User: How can a nanobody grip a site made of exposed beta strands and a neighboring helix, where backbone hydrogen-bonding groups, charges and nonpolar side chains lie close together? The target is a bacterial dodecin domain-containing protein.

Target sequence: MSIARVTEISATSPHGFDDAVKQGLKRASKTLRNIKGVWIKDQNGLVENGELKEFKVNMLVTFELEE

Starting nanobody: QVQLVESGGGLVQAGGSLRLSCAASGRTSSINIMGWFRQAPGKEREIVGAILGPRGSTYYADSVRGRVTISRDYAQNTVYLQMNSLKPEDTAVYYCAADGGREFVEISNEGDYDYWGQGTQVTVSS

Predicted starting complex, target first:
């Protein structure tokens, strides 16, 4: 039997919000097993000289604990 | 680099309220997340909640959800933890923590926070 758990991560990319999600999940998988889903909680960007420079995403990651 | 100083701890009876403060100084422009952790006697340090960015998305641990609120005063570089309906189980040393501008933070993982205050004691009597 598995028990579903949720944790929140914050990830930043210089390339885009979708990249921030992908890289964040990649990093999370190093410590979390059986990641099943992600819920995007928040997105924000850093703007300098009229250009988006950083893409930040806060997300809830669903994973399962093995018995 | 970054210095964090907690205040506002003390003794309060069950059902009461306290507001903790965390003043940040130094090179604070790189901070993305400020969080509150607590450590009860004989237990591991655990997250209470965190606040992110200028508009303040918040996270709260299940054990305190509905009883705490985190807010920020941008002019004073201060984050607050308002705690209500306090229980004896909330007795702990409360720590303020901040990241150092990391590209990845697991919000409940104390190892992802670079700067820590010295802590303030909260004691809730029954």
């Amino acid at each position: 039997m598995s028990i579903a758990r949720v944790t929140e991560i914050s990830a930043t990319s210089p390339h885009g919000f979708d990249d921030a999600v992908k890289q964040g999940l990649k990093r999370a998988s190093k410590t979390l097993r059986n990641i099943k889903g992600v819920w995007i909680k928040d997105q924000n960007g850093l703007v300098e000289n009229g250009e988006l420079k950083e893409f930040k995403v806060n997300m809830l990651v669903t994973f399962e604990l093995e018995e | 680099q970054v210095q964090l100083v907690e205040s506002g701890g003390g003794l309060v009876q069950a059902g009461g309220s306290l507001r903790l403060s965390c003043a940040a100084s130094g090179r604070t422009s790189s901070i993305n997340i400020m969080g509150w952790f607590r450590q009860a006697p004989g237990k591991e340090r655990e997250i209470v909640g965190a606040i992110l960015g200028p508009r303040g998305s918040t996270y709260y641990a299940d054990s305190v959800r509905g009883r705490v609120t985190i807010s920020r005063d941008y002019a004073q570089n201060t984050v607050y933890l308002q705690m209500n309906s306090l229980k004896p189980e909330d007795t702990a040393v409360y720590y303020c923590a901040a990241d150092g501008g990391r590209e990845f933070v697991e919000i409940s993982n104390e190892g992802d926070y670079d700067y820590w205050g010295q802590g303030t004691q909260v004691t809730v009597s029954s």

Expert: It has to bury nonpolar surface while giving the polar groups partners to replace the water they lose. In the starting model, the binder's CDR3 pairs backbone to backbone with the target strand running from Glu8 to Thr12, and CDR2 lies near target Lys41 and Asn58. All structures here are computed, and each change in binding reflects how a prediction model rates the variant's interface, with nothing measured. Numbering is sequential along each chain, not by an antibody scheme.

User: What comes of mutating the binder's phenylalanine 104 to glutamate, in CDR3?

Expert: Predicted affinity is lower. Phe104 sits between strand and helix, against target Ile9, Gly24, Arg27 and Ala28, whereas the glutamate variant cannot be placed reliably. Burying a carboxylate in this largely nonpolar spot is probably costly, even with an arginine nearby. The starting design remains the parent sequence, on which the next step builds.

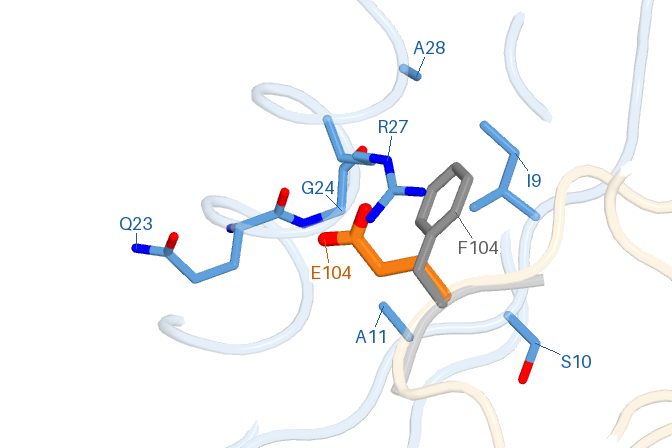
Phenylalanine 104 to glutamate near target Ile9, Gly24, Arg27 and Ala28, with the old side chain gray, the new one orange and target residues blue. Dashes in these pictures mark polar contacts in a single prediction; the discussion ignores those that don't recur across predictions.

User: What about tyrosine 59 to asparagine in CDR2, together with isoleucine 107 to lysine in CDR3?

Expert: The pair is disfavored by the calculation and is dropped. Both original side chains rest against target Glu8, and Ile107 also bonds to it through the backbone. Lysine might seem a natural partner for glutamate, but the variant has no dependable bound structure, and neither mutation can be blamed individually.

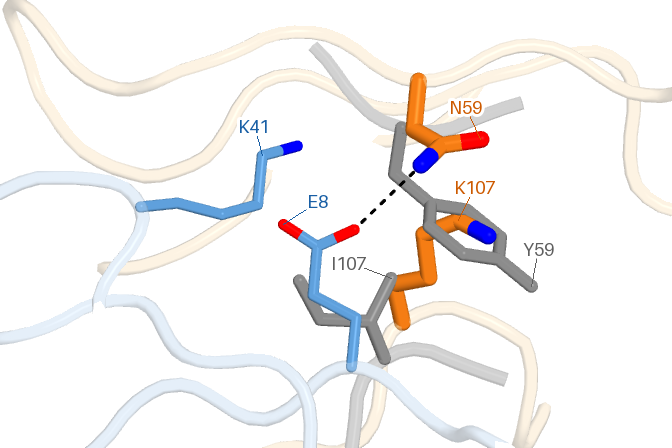
Tyrosine 59 to asparagine and isoleucine 107 to lysine, with target Glu8 and Lys41.

User: And serine 57 to proline with tyrosine 59 to phenylalanine, both in CDR2?

Expert: Predicted binding is reduced, so the parent sequence stands. Ser57 only grazes target Lys41 and Asp42, while Tyr59 leans on Glu8. The variant's placement is too uncertain to read new contacts. Proline could distort the loop, or the tyrosine hydroxyl could be missed, but this step cannot separate the two.

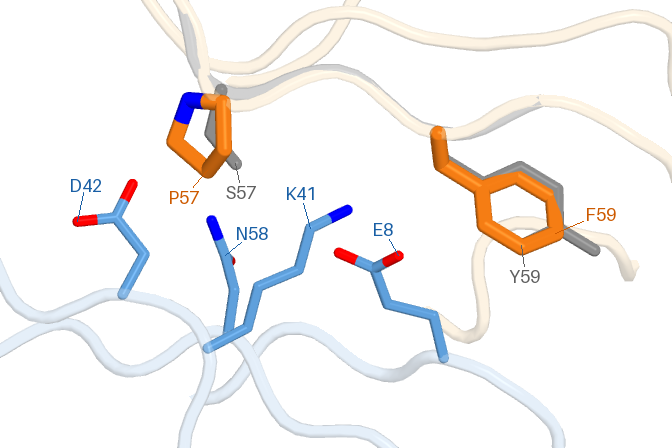
Serine 57 to proline and tyrosine 59 to phenylalanine, laid onto the earlier design's pose beside target Glu8, Lys41, Asp42 and Asn58.

User: How does CDR3 take valine 105 to leucine plus glutamate 106 to phenylalanine?

Expert: Predicted affinity is higher, and both mutations enter the parent sequence. Position 105 keeps its backbone pairing with target Ser10. Glu106 hydrogen-bonds to target Thr7 and touches Ile9; phenylalanine gives up that bond but covers Thr7, Ile9, Ala28, Thr31 and Leu32. Binder Ile107 also gains contact with Ile9. Burying this nonpolar patch is a plausible explanation, though the gain belongs to the pair.

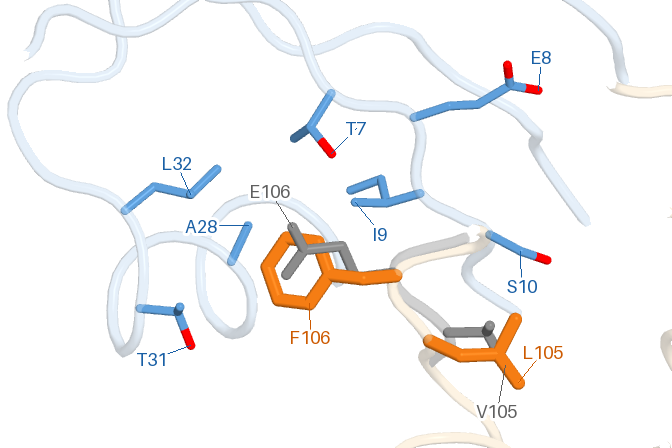
Valine 105 to leucine and glutamate 106 to phenylalanine, with target Thr7, Ile9, Ser10, Ala28, Thr31 and Leu32.

User: What does tyrosine 59 to histidine do on its own?

Expert: It is favored by the calculation and carried forward. Histidine keeps tyrosine's contact with target Glu8 and adds a hydrogen bond to it. The smaller ring probably puts a donor nitrogen where the carboxylate can use it.

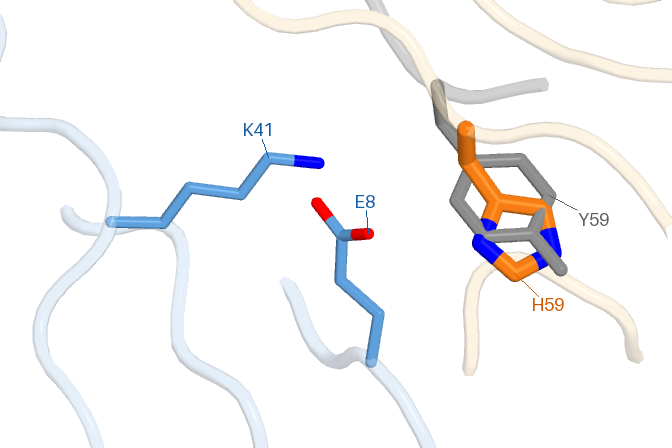
Tyrosine 59 to histidine beside target Glu8 and Lys41.

User: In CDR1, what follows from asparagine 32 to tryptophan?

Expert: Predicted binding is improved, and Trp32 joins the parent sequence. Asn32, which bonds to target Ser10 in the starting model, by now touches and hydrogen-bonds to target Lys56. Tryptophan loses that bond but lies against both Lys56 and Asn44. Its broad ring can cover the hydrocarbon stem of a lysine, which may be worth more than an exposed hydrogen bond.

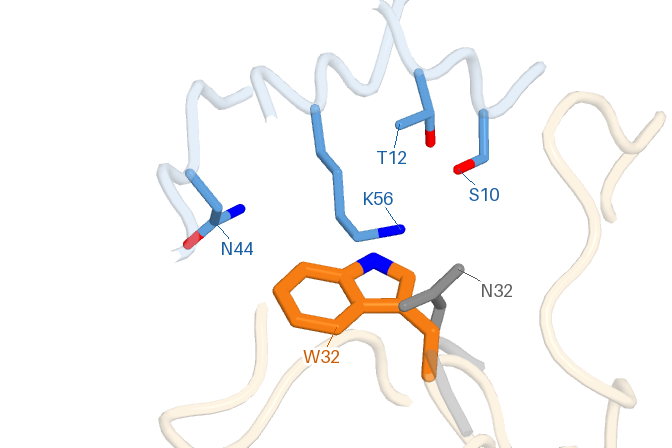
Asparagine 32 to tryptophan, with target Ser10, Thr12, Asn44 and Lys56.

User: Suppose the next step is phenylalanine 104 to leucine.

Expert: Predicted affinity is much lower, so Phe104 stays. Leucine still meets target Ile9, Arg27 and Ala28 but no longer reaches Gly24, and a new contact between binder Glu103 and target Thr12 does not compensate. Glycine leaves a hollow on a helix surface, which a flat ring likely fills better than a shorter, branched side chain.

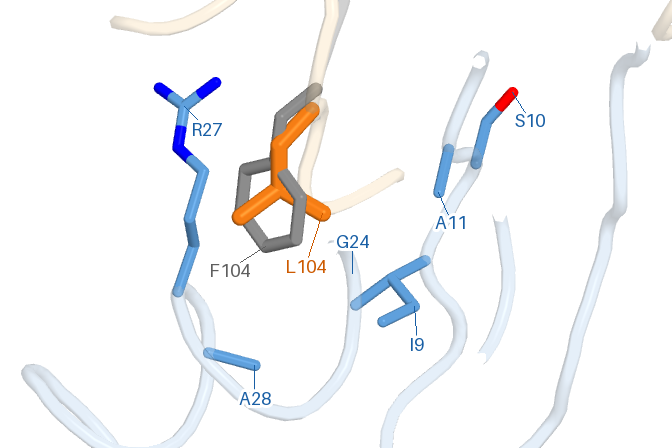
Phenylalanine 104 to leucine among target Ile9, Gly24, Arg27 and Ala28.

User: How does leucine 52 to tyrosine fare in CDR2?

Expert: The calculation favors it, and it is kept. Leucine contacts only target Asn58. Tyrosine retains that, extends to Asp42, and hydrogen-bonds to Glu8 and Lys41, while binder Ser57 gains a hydrogen bond to Asp42. A hydroxyl can both donate and accept, which seems well suited to this mixture of charges.

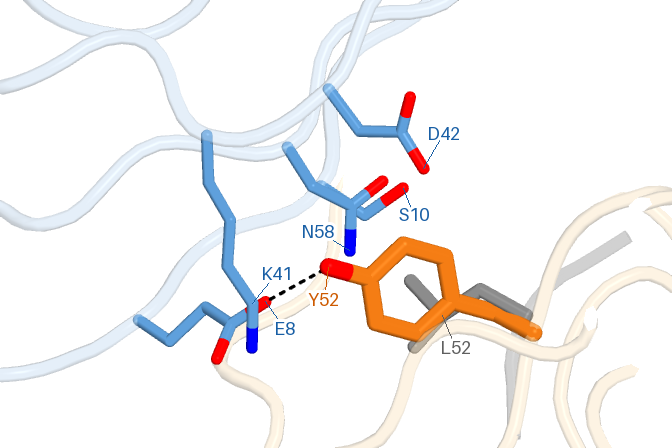
Leucine 52 to tyrosine, with target Glu8, Lys41, Asp42 and Asn58.

User: And phenylalanine 104 to tyrosine?

Expert: Predicted binding is reduced, leaving the parent sequence as it is. Tyrosine keeps the contacts with target Ile9, Gly24, Arg27 and Ala28 and even adds a hydrogen bond to the Ala28 backbone. The contacts alone do not explain the loss; perhaps the hydroxyl crowds the site or is costly to strip of water.

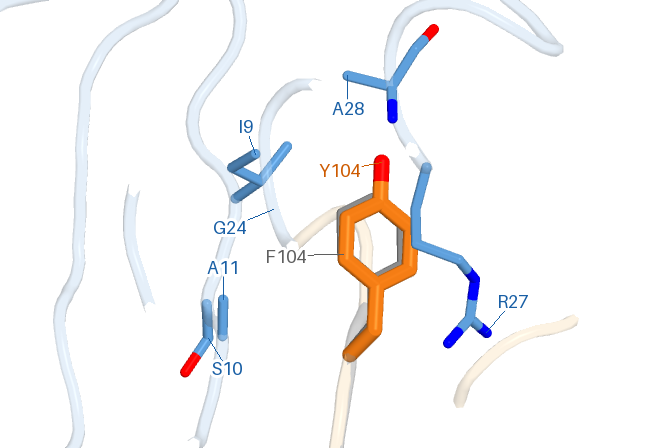
Phenylalanine 104 to tyrosine among target Ile9, Gly24, Arg27 and Ala28.

User: What happens next door in CDR3 with glutamate 103 to isoleucine?

Expert: Predicted binding is essentially unchanged, and Glu103 is retained. Both residues pair with target Thr12 through the backbone. Isoleucine also touches Thr12 with its side chain, to no evident benefit, suggesting that the main chain does the work here.

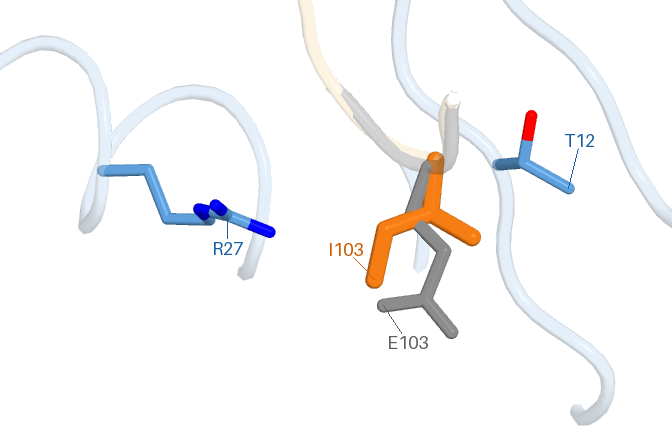
Glutamate 103 to isoleucine near target Thr12 and Arg27.

User: Back in CDR2, what about proline 54 to methionine?

Expert: This gives a higher predicted affinity, and Met54 is adopted. Proline rests against target Asn44. Methionine makes a backbone hydrogen bond with Asn44 and reaches target Leu46, which binder Trp32 now contacts too. Replacing proline frees a backbone NH and supplies a longer, flexible side chain, so both bonding and nonpolar burial may contribute.

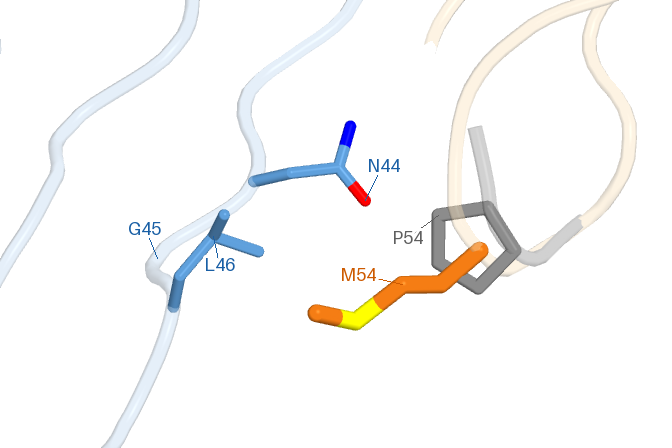
Proline 54 to methionine beside target Asn44, Gly45 and Leu46.

User: What if the binder's tryptophan 32 goes back to asparagine?

Expert: The reversal is strongly disfavored by the calculation, so Trp32 remains. Asparagine recovers its hydrogen bond to target Lys56 but gives up tryptophan's contacts with Asn44 and Leu46. Binder Met54 loses Leu46 as well, and a new contact of binder Tyr52 with target Lys41 does not make up for it. Trp32 and Met54 appear to work as a cluster.

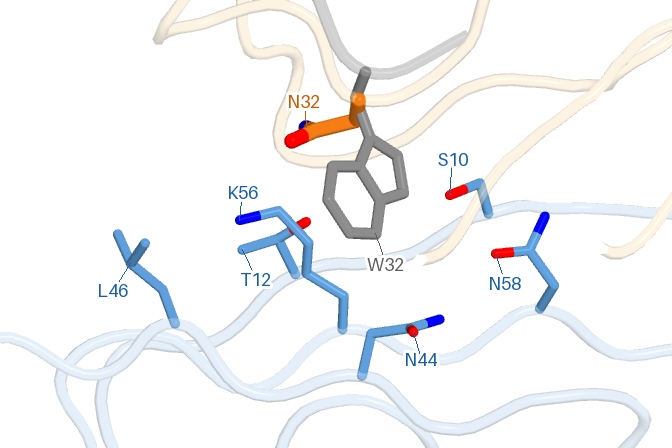
Tryptophan 32 to asparagine, with target Asn44, Leu46 and Lys56.

User: What is the outcome of phenylalanine 106 to lysine?

Expert: Predicted affinity is far lower, and the mutation is discarded. Phenylalanine covers target Thr7, Ile9, Ala28, Thr31 and Leu32, while the lysine variant yields no trustworthy binding arrangement. Along with the earlier glutamate at this position, that suggests the patch suits a nonpolar ring better than a charge of either sign.

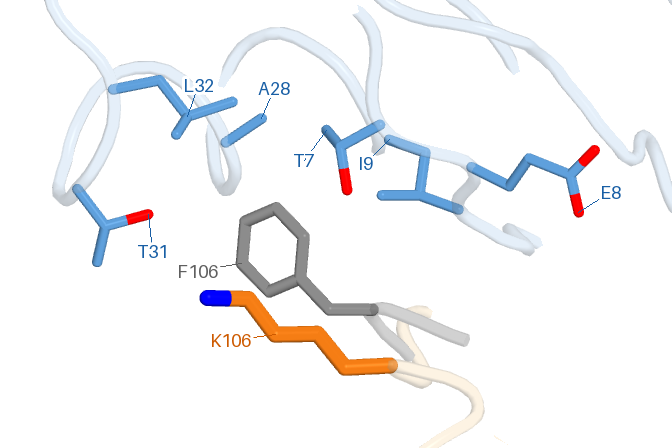
Phenylalanine 106 to lysine, with target Thr7, Ile9, Ala28, Thr31 and Leu32.

User: And the binder's tryptophan 32 to glutamate?

Expert: Predicted binding is reduced, so tryptophan again stays. Glutamate forms a salt bridge with target Lys56 but comes close to the like charge of target Glu54. The contacts with Asn44 and Leu46 disappear, as does that between binder Met54 and Leu46. Asparagine loses the same contacts, so missing coverage is the likely common cause.

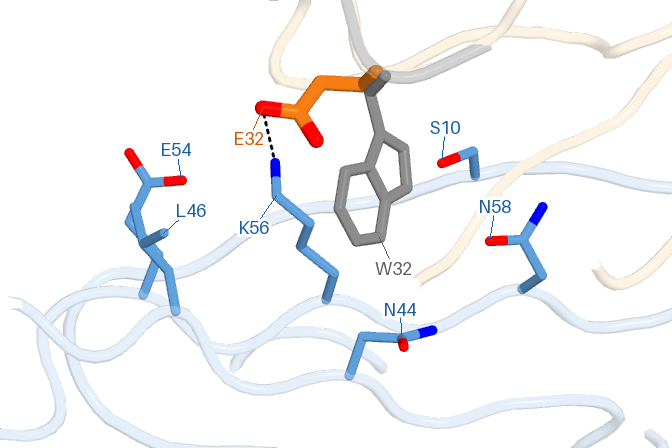
Tryptophan 32 to glutamate, with target Asn44, Leu46, Glu54 and Lys56.

User: With Met54 now in the binder, how does glutamate 103 to isoleucine come out?

Expert: Once more, predicted affinity is about the same, and the parent sequence keeps Glu103. The backbone pairing with target Thr12 persists, and isoleucine's extra contact with that residue again makes no clear difference.

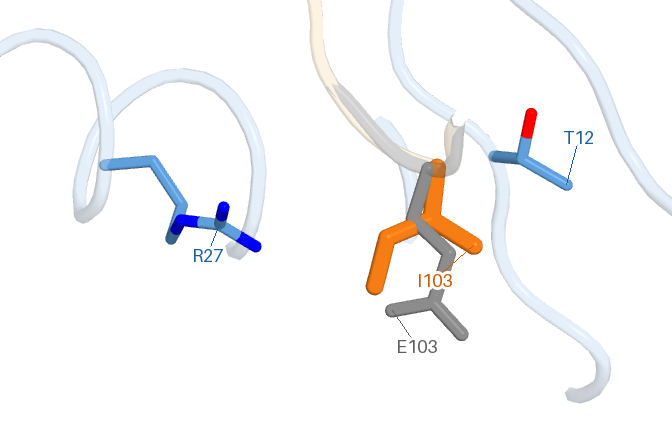
Glutamate 103 to isoleucine in the updated parent sequence, near target Thr12 and Arg27.

User: What does the calculation make of tyrosine 52 to arginine?

Expert: It strongly disfavors the mutation, so Tyr52 is kept. Arginine gains a salt bridge with target Asp42 and a hydrogen bond to Asn58, but lacks tyrosine's bonds to Glu8 and Lys41. Binder Met54 also loses its hold on target Asn44 and Leu46. The new charge pair apparently cannot repay this wider disruption of CDR2.

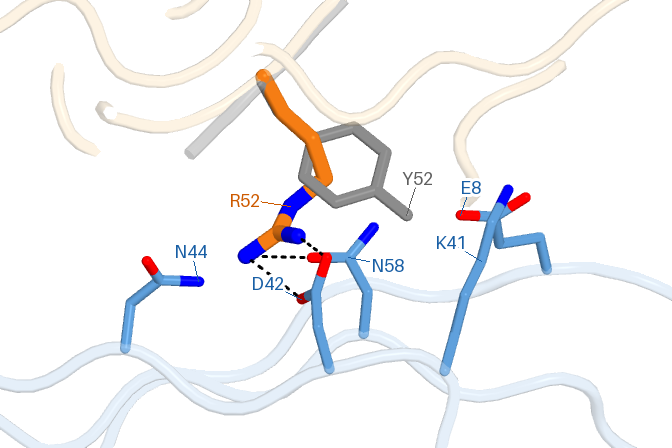
Tyrosine 52 to arginine, with target Glu8, Lys41, Asp42, Asn44 and Asn58.

User: What about leucine 105 to methionine in CDR3?

Expert: Predicted binding is effectively unchanged, and Leu105 stays. Either residue pairs with target Ser10 through the backbone, which probably explains why the side-chain swap matters so little.

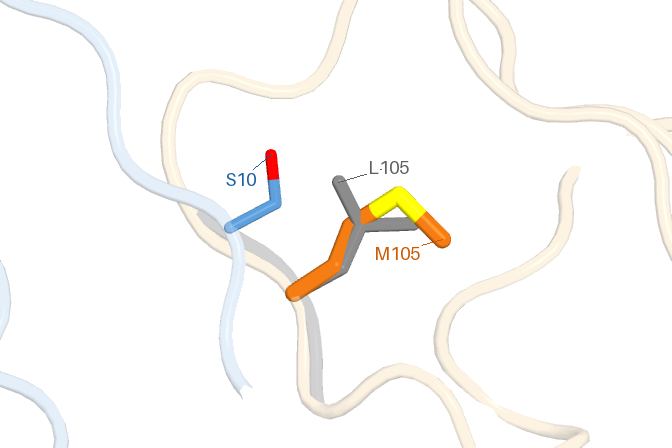
Leucine 105 to methionine beside target Ser10.

User: Which design is the best overall?

Expert: The one combining Trp32, Tyr52, Met54, His59, Leu105 and Phe106. Its predicted affinity is much higher than that of the starting nanobody, and its interface is modelled with confidence.

Final sequence: QVQLVESGGGLVQAGGSLRLSCAASGRTSSIWIMGWFRQAPGKEREIVGAIYGMRGSTHYADSVRGRVTISRDYAQNTVYLQMNSLKPEDTAVYYCAADGGREFLFISNEGDYDYWGQGTQVTVSS

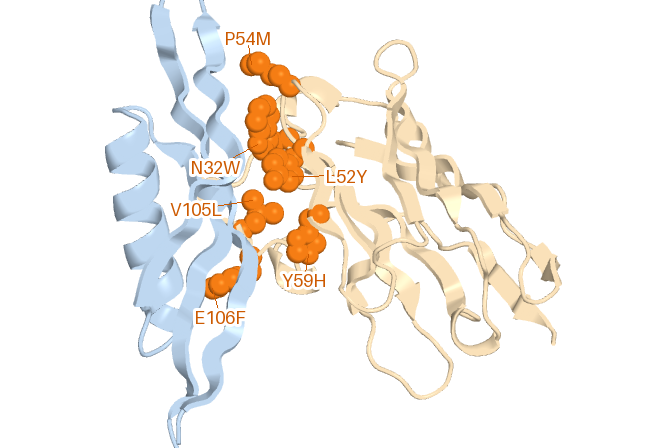
The whole final complex, with the target pale blue, the binder pale orange and the side chains that differ from the start as orange spheres.

User: So what does this target want from a binder?

Expert: The predictions favor a CDR3 that pairs with the target strand through the backbones of positions 103, 105 and 107, with some side-chain freedom at the first two. Between them, phenylalanines at 104 and 106 cover the nonpolar surface where target Ile9 meets the helix. Position 104 is exacting, preferring phenylalanine even to leucine or tyrosine.

Around target Glu8, Lys41 and Asp42, the predictions favor rings that can hydrogen-bond, namely the binder's Tyr52 and His59. In the final model, binder Arg55 and Ser57 also engage Asp42, and Thr58 makes a backbone hydrogen bond with Lys41. Near target Asn44, Leu46 and Lys56, the preference is for a broad aromatic at binder position 32, partnered by methionine at 54.

The changes to avoid are a charge at binder position 104 or 106, a small polar residue at 32, and arginine at 52. In these predictions, a new salt bridge or hydrogen bond does not pay when it costs the close fit around it.